# Shaping a minibinder against a SpoVT-AbrB domain protein

Our target is a SpoVT-AbrB domain-containing protein from Chloroflexota. The site we are looking at combines strands, loops and a little helix, and it presents several arginines and lysines alongside hydrophobic side chains.

Here is the target sequence: MPQLEKGGKWVFGWSIVGVGGEIAIPPAAFSEYGFRVGSEVLFLRGSRRSGGLIIGLPERLAQSKISLQSRVIEQGCIEAGGRIKIPEIAGVNPGSRLLVVRGSRLALSFLAYGPIVEIAQNHPEIEIFV

And here is our starting design, a helical minibinder of 84 residues: SNYTFEDVLDELYLAIEKKEKGEEIFENLEEIKKLFKEVFKSSSKGKKKEIIWDFEHFLLMNHDYFSDSELDFLIARVEELKKQ

Computed backbone of the complex, before any changes:
Amino acid sequence: MPQLEKGGKWVFGWSIVGVGGEIAIPPAAFSEYGFRVGSEVLFLRGSRRSGGLIIGLPERLAQSKISLQSRVIEQGCIEAGGRIKIPEIAGVNPGSRLLVVRGSRLALSFLAYGPIVEIAQNHPEIEIFV
Amino acid sequence: SNYTFEDVLDELYLAIEKKEKGEEIFENLEEIKKLFKEVFKSSSKGKKKEIIWDFEHFLLMNHDYFSDSELDFLIARVEELKKQ
């Protein structure tokens, strides 16, 4: 189910947070956002309505017309297997399930809760990445 | 005021719907400007900060729908709000 609400976001799948705080970036999202193993990325704060976080390449985020400085949490590096360690300050616990959606062409969104997450829970066809 | 930031969001999502159909959104943008002024005027200082944060997040996650000039118009709204 690629689009879950009107004017909506494409859903890449769920990613389960590992015991070490790592998540897999779904392959389709990995490709679409131009990620590579070893890529430096920025973590940005998620929305108040959905929590989670946003991940993007610095060079793509630099194209933003609005200032992102106050939203940046930390930077990270994409590890082997398309995995990345979530910073502890993001407040996402191991075992949690994040809904991975297209934010914009600038940034990939990982949602922890809220209306779209609740809708997605009724869609067992959505792929789960560990 | 009878207006909340949800009324602004409703108009923003209507504008996205129109953009998806290839329609012009000039009237929606003018309504958004009007709604922002009313909502901001009636909001507490703390609520104003929340509105700015939410609107900037909306722009970050939805800018692909809008042309450069439409984005400039919307960004001008958030910059006006920050001056208060």

Every structure and every change in binding we discuss comes from computational prediction, with nothing measured at the bench. The binder meets the target mainly through its third helix, with help from its first and fourth. A script picks the edits, and each variant is built on and compared with the best design so far, which we call the template.

## E20K

We begin in the binder's first helix with E20K, which is predicted to leave binding about the same. The glutamate only grazes the target's Q3 and G7. Lysine makes a hydrogen bond to the backbone of G7, but the binder's E17 stops resting against the target's K6. Gain and loss may simply cancel, and we keep the starting design.

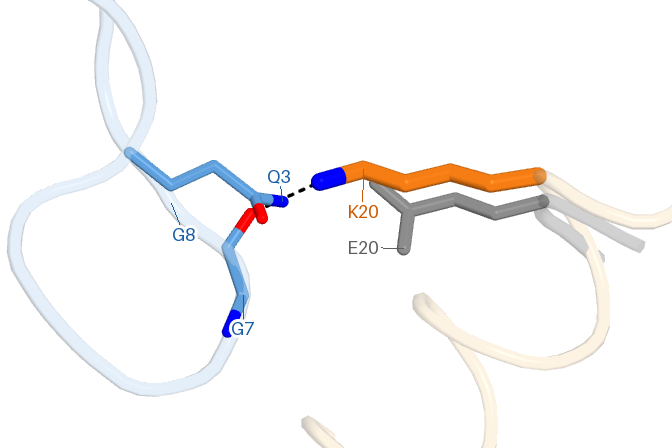
E20K near the target's Q3, G7 and G8, with the old side chain in gray, the new one in orange and target residues in blue. Each close-up shows one of several predicted models, with close polar atoms joined by dashes; the text goes by what most predictions agree on, which may be fewer bonds.

## M61I

M61I, in the third helix, is also computed to be neutral. Methionine lies against the target's I54 and G103, and its backbone hydrogen-bonds to the target's K9. The shorter, branched isoleucine keeps the bond and the G103 contact but no longer reaches I54. That extra reach appears dispensable, and the template is unchanged.

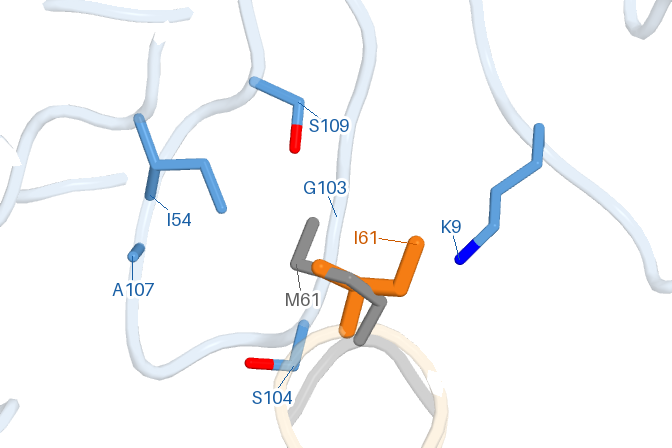
M61I with the target's K9, I54, G103 and S104.

## I16L

With I16L, in the first helix, predicted binding hardly moves. Isoleucine just brushes the target's G7, and leucine finds no lasting contact. Elsewhere, the binder's H57 picks up the target's G46. Swapping similar side chains at the fringe of the interface seems to matter little, so I16 stays.

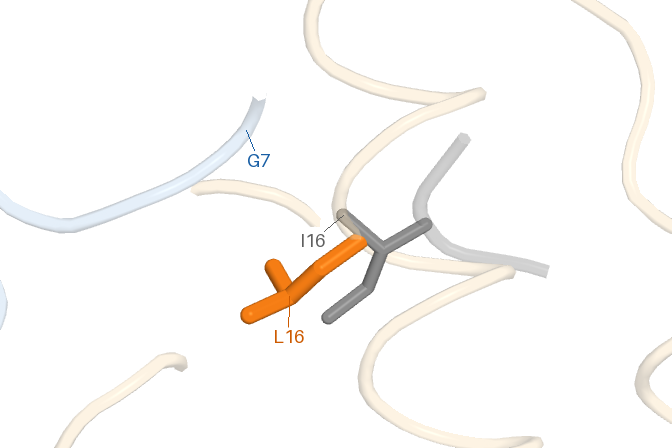
I16L beside the target's G7.

## N62Y

N62Y performs about as well as the template in silico. This third-helix asparagine hydrogen-bonds to the target's K9, whereas tyrosine leans against that lysine. The backbone bond from the binder's M61 to K9 disappears, as does the contact between the binder's E17 and the target's K6. Perhaps the ring's broad surface compensates, but we have no reason to adopt it.

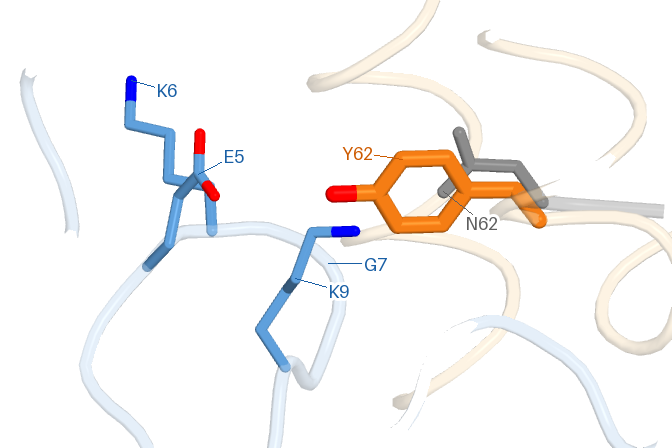
N62Y with the target's E5, K6, G7 and K9.

## H63N

H63N, one position along, is predicted to improve binding. Histidine hydrogen-bonds to the target's S104 and presses against its L106. Asparagine keeps the hydrogen bond and gives up the L106 contact. So notice that a residue can touch less and fare better. A plausible reading is that a compact, neutral amide serves S104 while fitting more easily beside this loop. H63N enters the template.

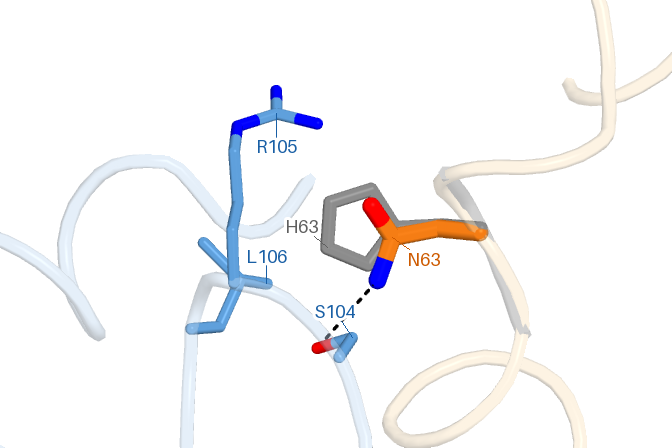
H63N at the target's S104, R105 and L106.

## D64N

D64N is predicted to weaken binding. The binder's aspartate sits against the target's S104 and R105, forming a salt bridge with the arginine and a hydrogen bond to its backbone. Asparagine has nearly the same shape but no charge, and it only skims the loop. The binder's N63 also loses its bond to S104, and its L60 loses the target's L106. We can infer that the carboxylate helps seat this whole stretch, and we keep it.

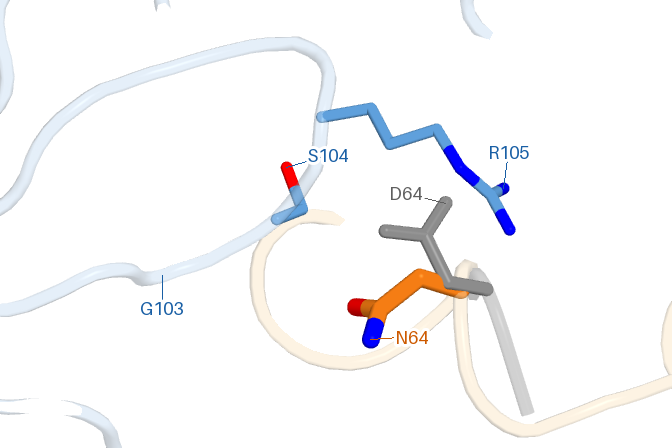
D64N with the target's G103, S104 and R105.

## E17L

Back in the first helix, E17L makes no appreciable difference to predicted binding. In the current template the glutamate has only a glancing contact with the target's K6, and leucine has no consistent partner. The binder's Y65 also loses its hydrogen bond to the backbone of the target's G7. Neither interaction seems to carry much weight, and the template stands.

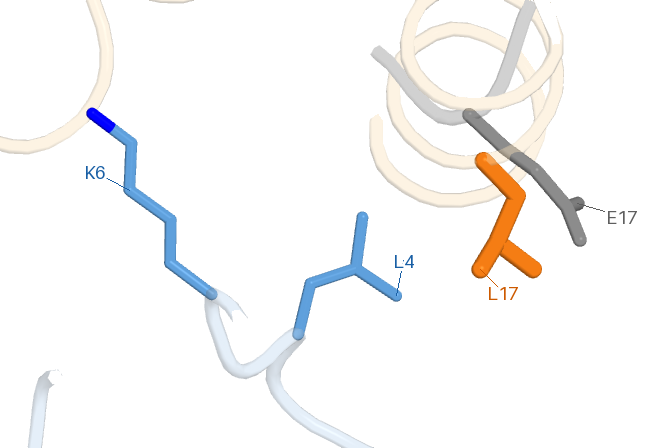
E17L near the target's L4 and K6.

## E50W

E50W, in the third helix, underperforms in silico. Glutamate lies along the target's R48 and forms a salt bridge with it. Tryptophan still lies against the arginine, but the charge pairing is gone. Aromatic rings can make good partners for arginine, yet here the opposite charge appears to be worth more. E50 remains.

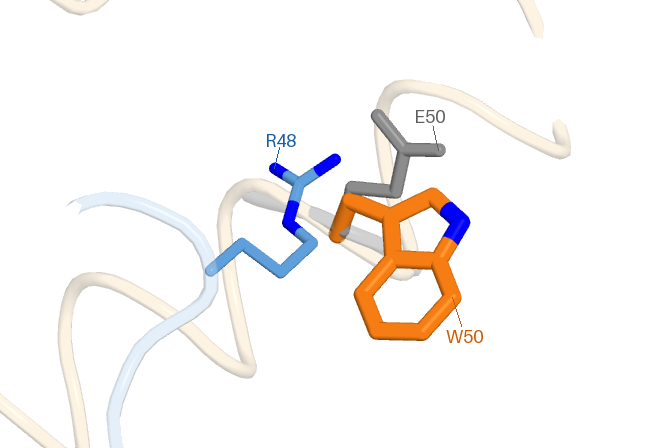
E50W against the target's R48.

## E6W

For E6W, in the first helix, the computed effect is unfavorable. The binder's glutamate forms a salt bridge with the target's R49, and tryptophan replaces that with simple contact. We have now seen the same trade at neighboring arginines, which suggests that this basic loop prefers acidic partners. We leave E6 in place.

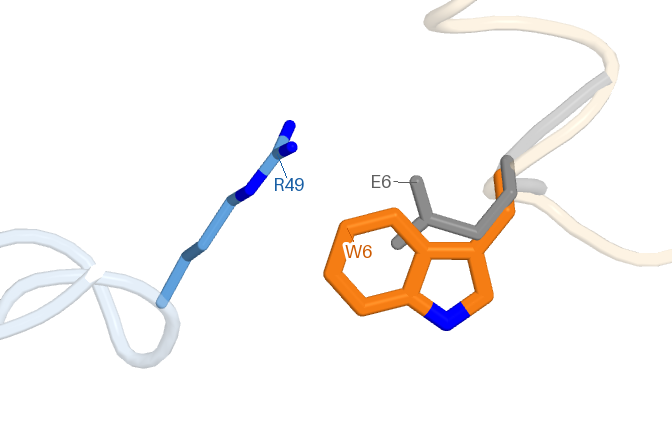
E6W against the target's R49.

## L60Y

L60Y is predicted to impair binding severely. From the third helix, leucine nestles against the target's L68 and L106, while its backbone hydrogen-bonds to the target's S104. With tyrosine, the binder can no longer be placed reliably on the target, so we cannot read off new contacts. Presumably a large ring with a hydroxyl fits poorly in this hydrophobic spot. The edit is dropped.

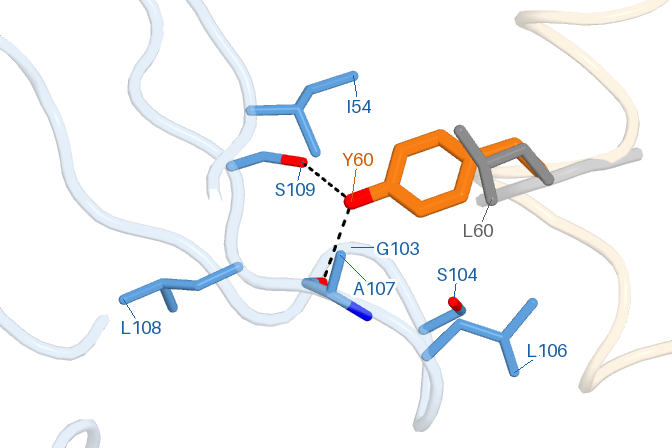
L60Y among the target's I54, G103, S104, L106 and A107.

## N63E

The N63E variant is predicted to bind worse. The binder's asparagine hydrogen-bonds to the target's S104, while glutamate turns to touch and hydrogen-bond with the target's S64 instead. The binder's L60 also loses the target's L106. Histidine and asparagine both hold S104 and both fare better than glutamate, so the choice of partner probably matters. An acid evidently does not suit every position on this basic surface, and we retain N63.

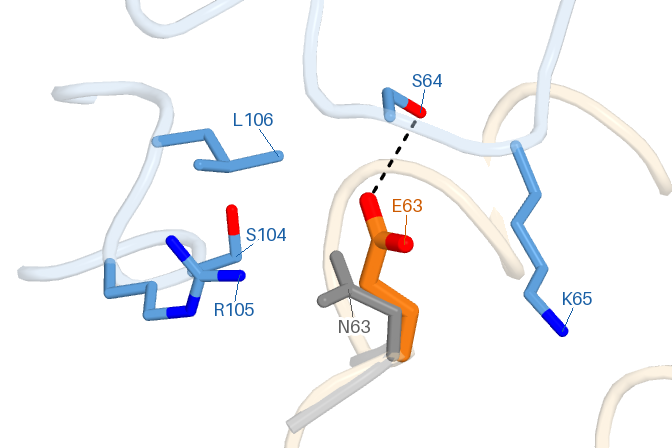
N63E with the target's S64, K65, S104, R105 and L106.

## L60T

L60T brings a large drop in predicted binding. Where the binder's leucine meets the target's L68 and L106 and bonds through its backbone to S104, threonine yields no trustworthy arrangement of the complex. Since threonine is small, excess bulk cannot be the whole story at this position. It likely offers too little hydrophobic surface and brings a hydroxyl into a nonpolar setting. We keep leucine.

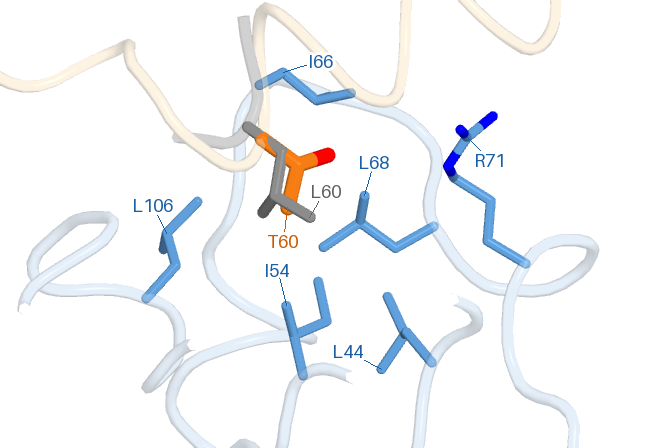
L60T among the target's L44, I54, I66, L68 and L106.

## W53F

W53F, in the third helix, is predicted to strengthen binding. Tryptophan rests against the target's R45, S70 and R71, with a hydrogen bond from its own backbone to R71. Phenylalanine preserves that bond and the R45 and R71 contacts, and exchanges S70 for R48. The binder's N63 also comes to touch the target's I66. The smaller ring may settle more comfortably among the arginines, although the contacts alone do not establish why it is favored. The template now carries W53F + H63N.

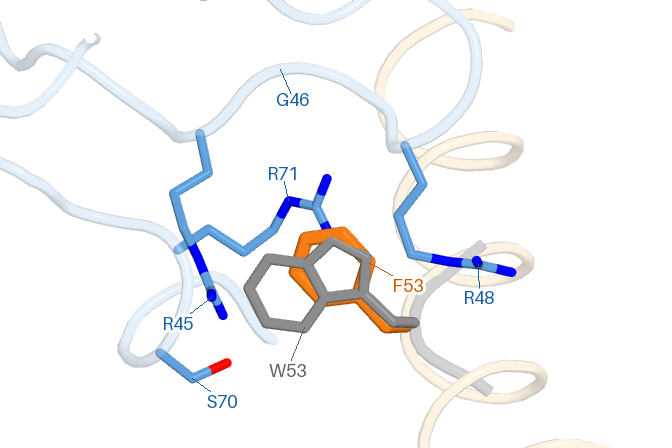
W53F with the target's R45, R48, S70 and R71.

## L60V

L60V is computed to be unfavorable. In this template, the binder's leucine reaches the target's L68, L106 and A107. Valine keeps the backbone hydrogen bond to S104 but loses that hydrophobic packing, and a new salt bridge between the binder's D68 and the target's K65 does not make up for it. Taken with tyrosine and threonine, this suggests a need for both nonpolar character and leucine's length and shape. L60 stays.

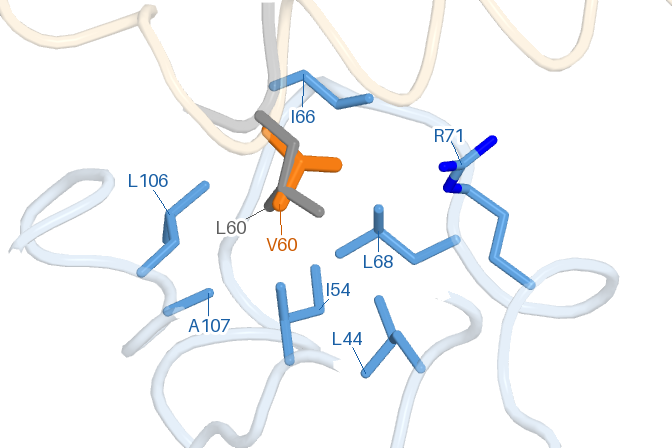
L60V among the target's I66, L68, L106 and A107.

## E17Y

E17Y, in the first helix, is predicted to impair binding. Both glutamate and tyrosine lie against the target's K6, and the changes show up in the third helix. There the binder's H57 trades the target's R71 for G46, L60 loses the target's A107, and N63 loses the target's I66. Meanwhile, the binder's E56 gains contact with I66 and a salt bridge to R71. This mixed picture gives no clear explanation. Leucine was tolerated here earlier, so the larger ring may be more of a problem than the lost charge. We set the edit aside.

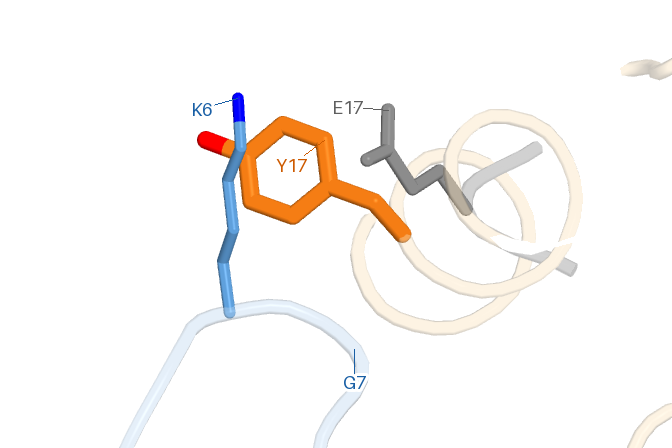
E17Y near the target's K6 and G7.

## L59Y

L59Y, in the third helix, outperforms the template by a wide margin in silico. Leucine touches only the target's I66. Tyrosine extends across the target's S64, K65 and I66 and hydrogen-bonds to the backbone of K65. The binder's E56 also settles against I66 and R71, forming a salt bridge with the arginine. In exchange, the binder's H57, L60 and N63 give up the target's R71, L106 and I66, respectively.

Similar shifts at E56 accompany the unfavorable E17Y, so the likelier explanation is the tyrosine itself, whose ring covers the loop while its hydroxyl can reach the backbone. L59Y joins the template.

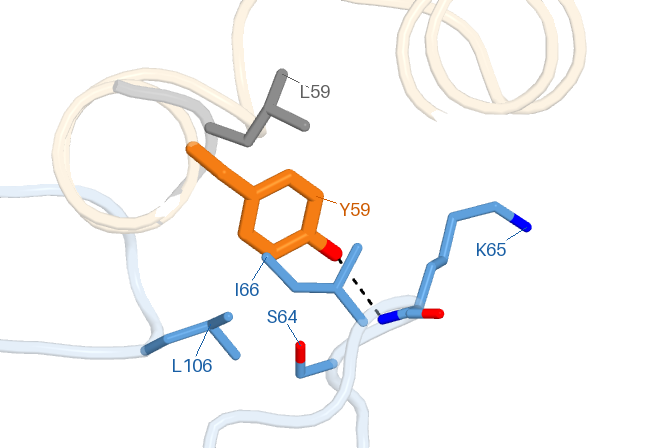
L59Y with the target's S64, K65, I66 and L106.

## The design we arrive at

Our best design is W53F + L59Y + H63N. It is predicted to bind far better than the starting design, and its interface is modelled with confidence.

Here is its sequence: SNYTFEDVLDELYLAIEKKEKGEEIFENLEEIKKLFKEVFKSSSKGKKKEIIFDFEHFYLMNNDYFSDSELDFLIARVEELKKQ

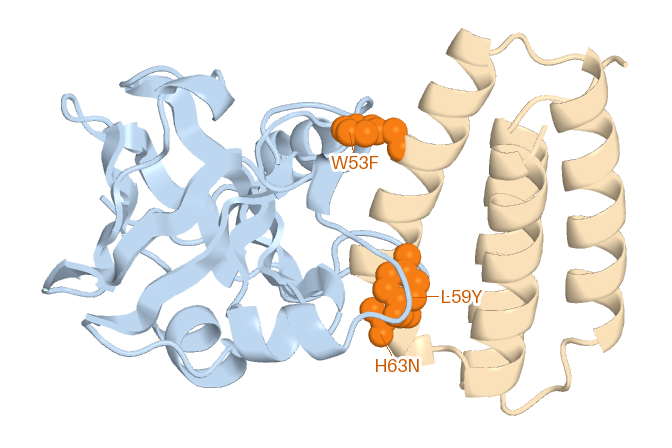
The whole final complex, with the target in pale blue, the binder in pale orange and the side chains changed from the start as orange spheres.

## What this target wants from a binder

So what do the predictions favor? The third helix carries most of the interface. They favor leucine at binder position 60, which in the final model meets the target's L44, I54, L68 and A107. Beside it, they favor tyrosine at 59 along the target's S64 to I66, phenylalanine at 53 among the target's arginines, and a small neutral amide at 63 bonded to the target's S104.

Around that center, they favor acids facing arginines: the binder's E6 at R49, E50 at R48 and D64 at the backbone of R105. The binder's D54, E56 and D72 form further salt bridges, though no variant tests them. Binder positions 16, 20, 61 and 62 each tolerate the substitution tried, without predicted gain.

The changes to avoid, by these predictions, are trading the acids at 6, 50 and 64 for uncharged side chains, putting glutamate at 63 or tyrosine at 17, and above all making position 60 shorter, bulkier or more polar.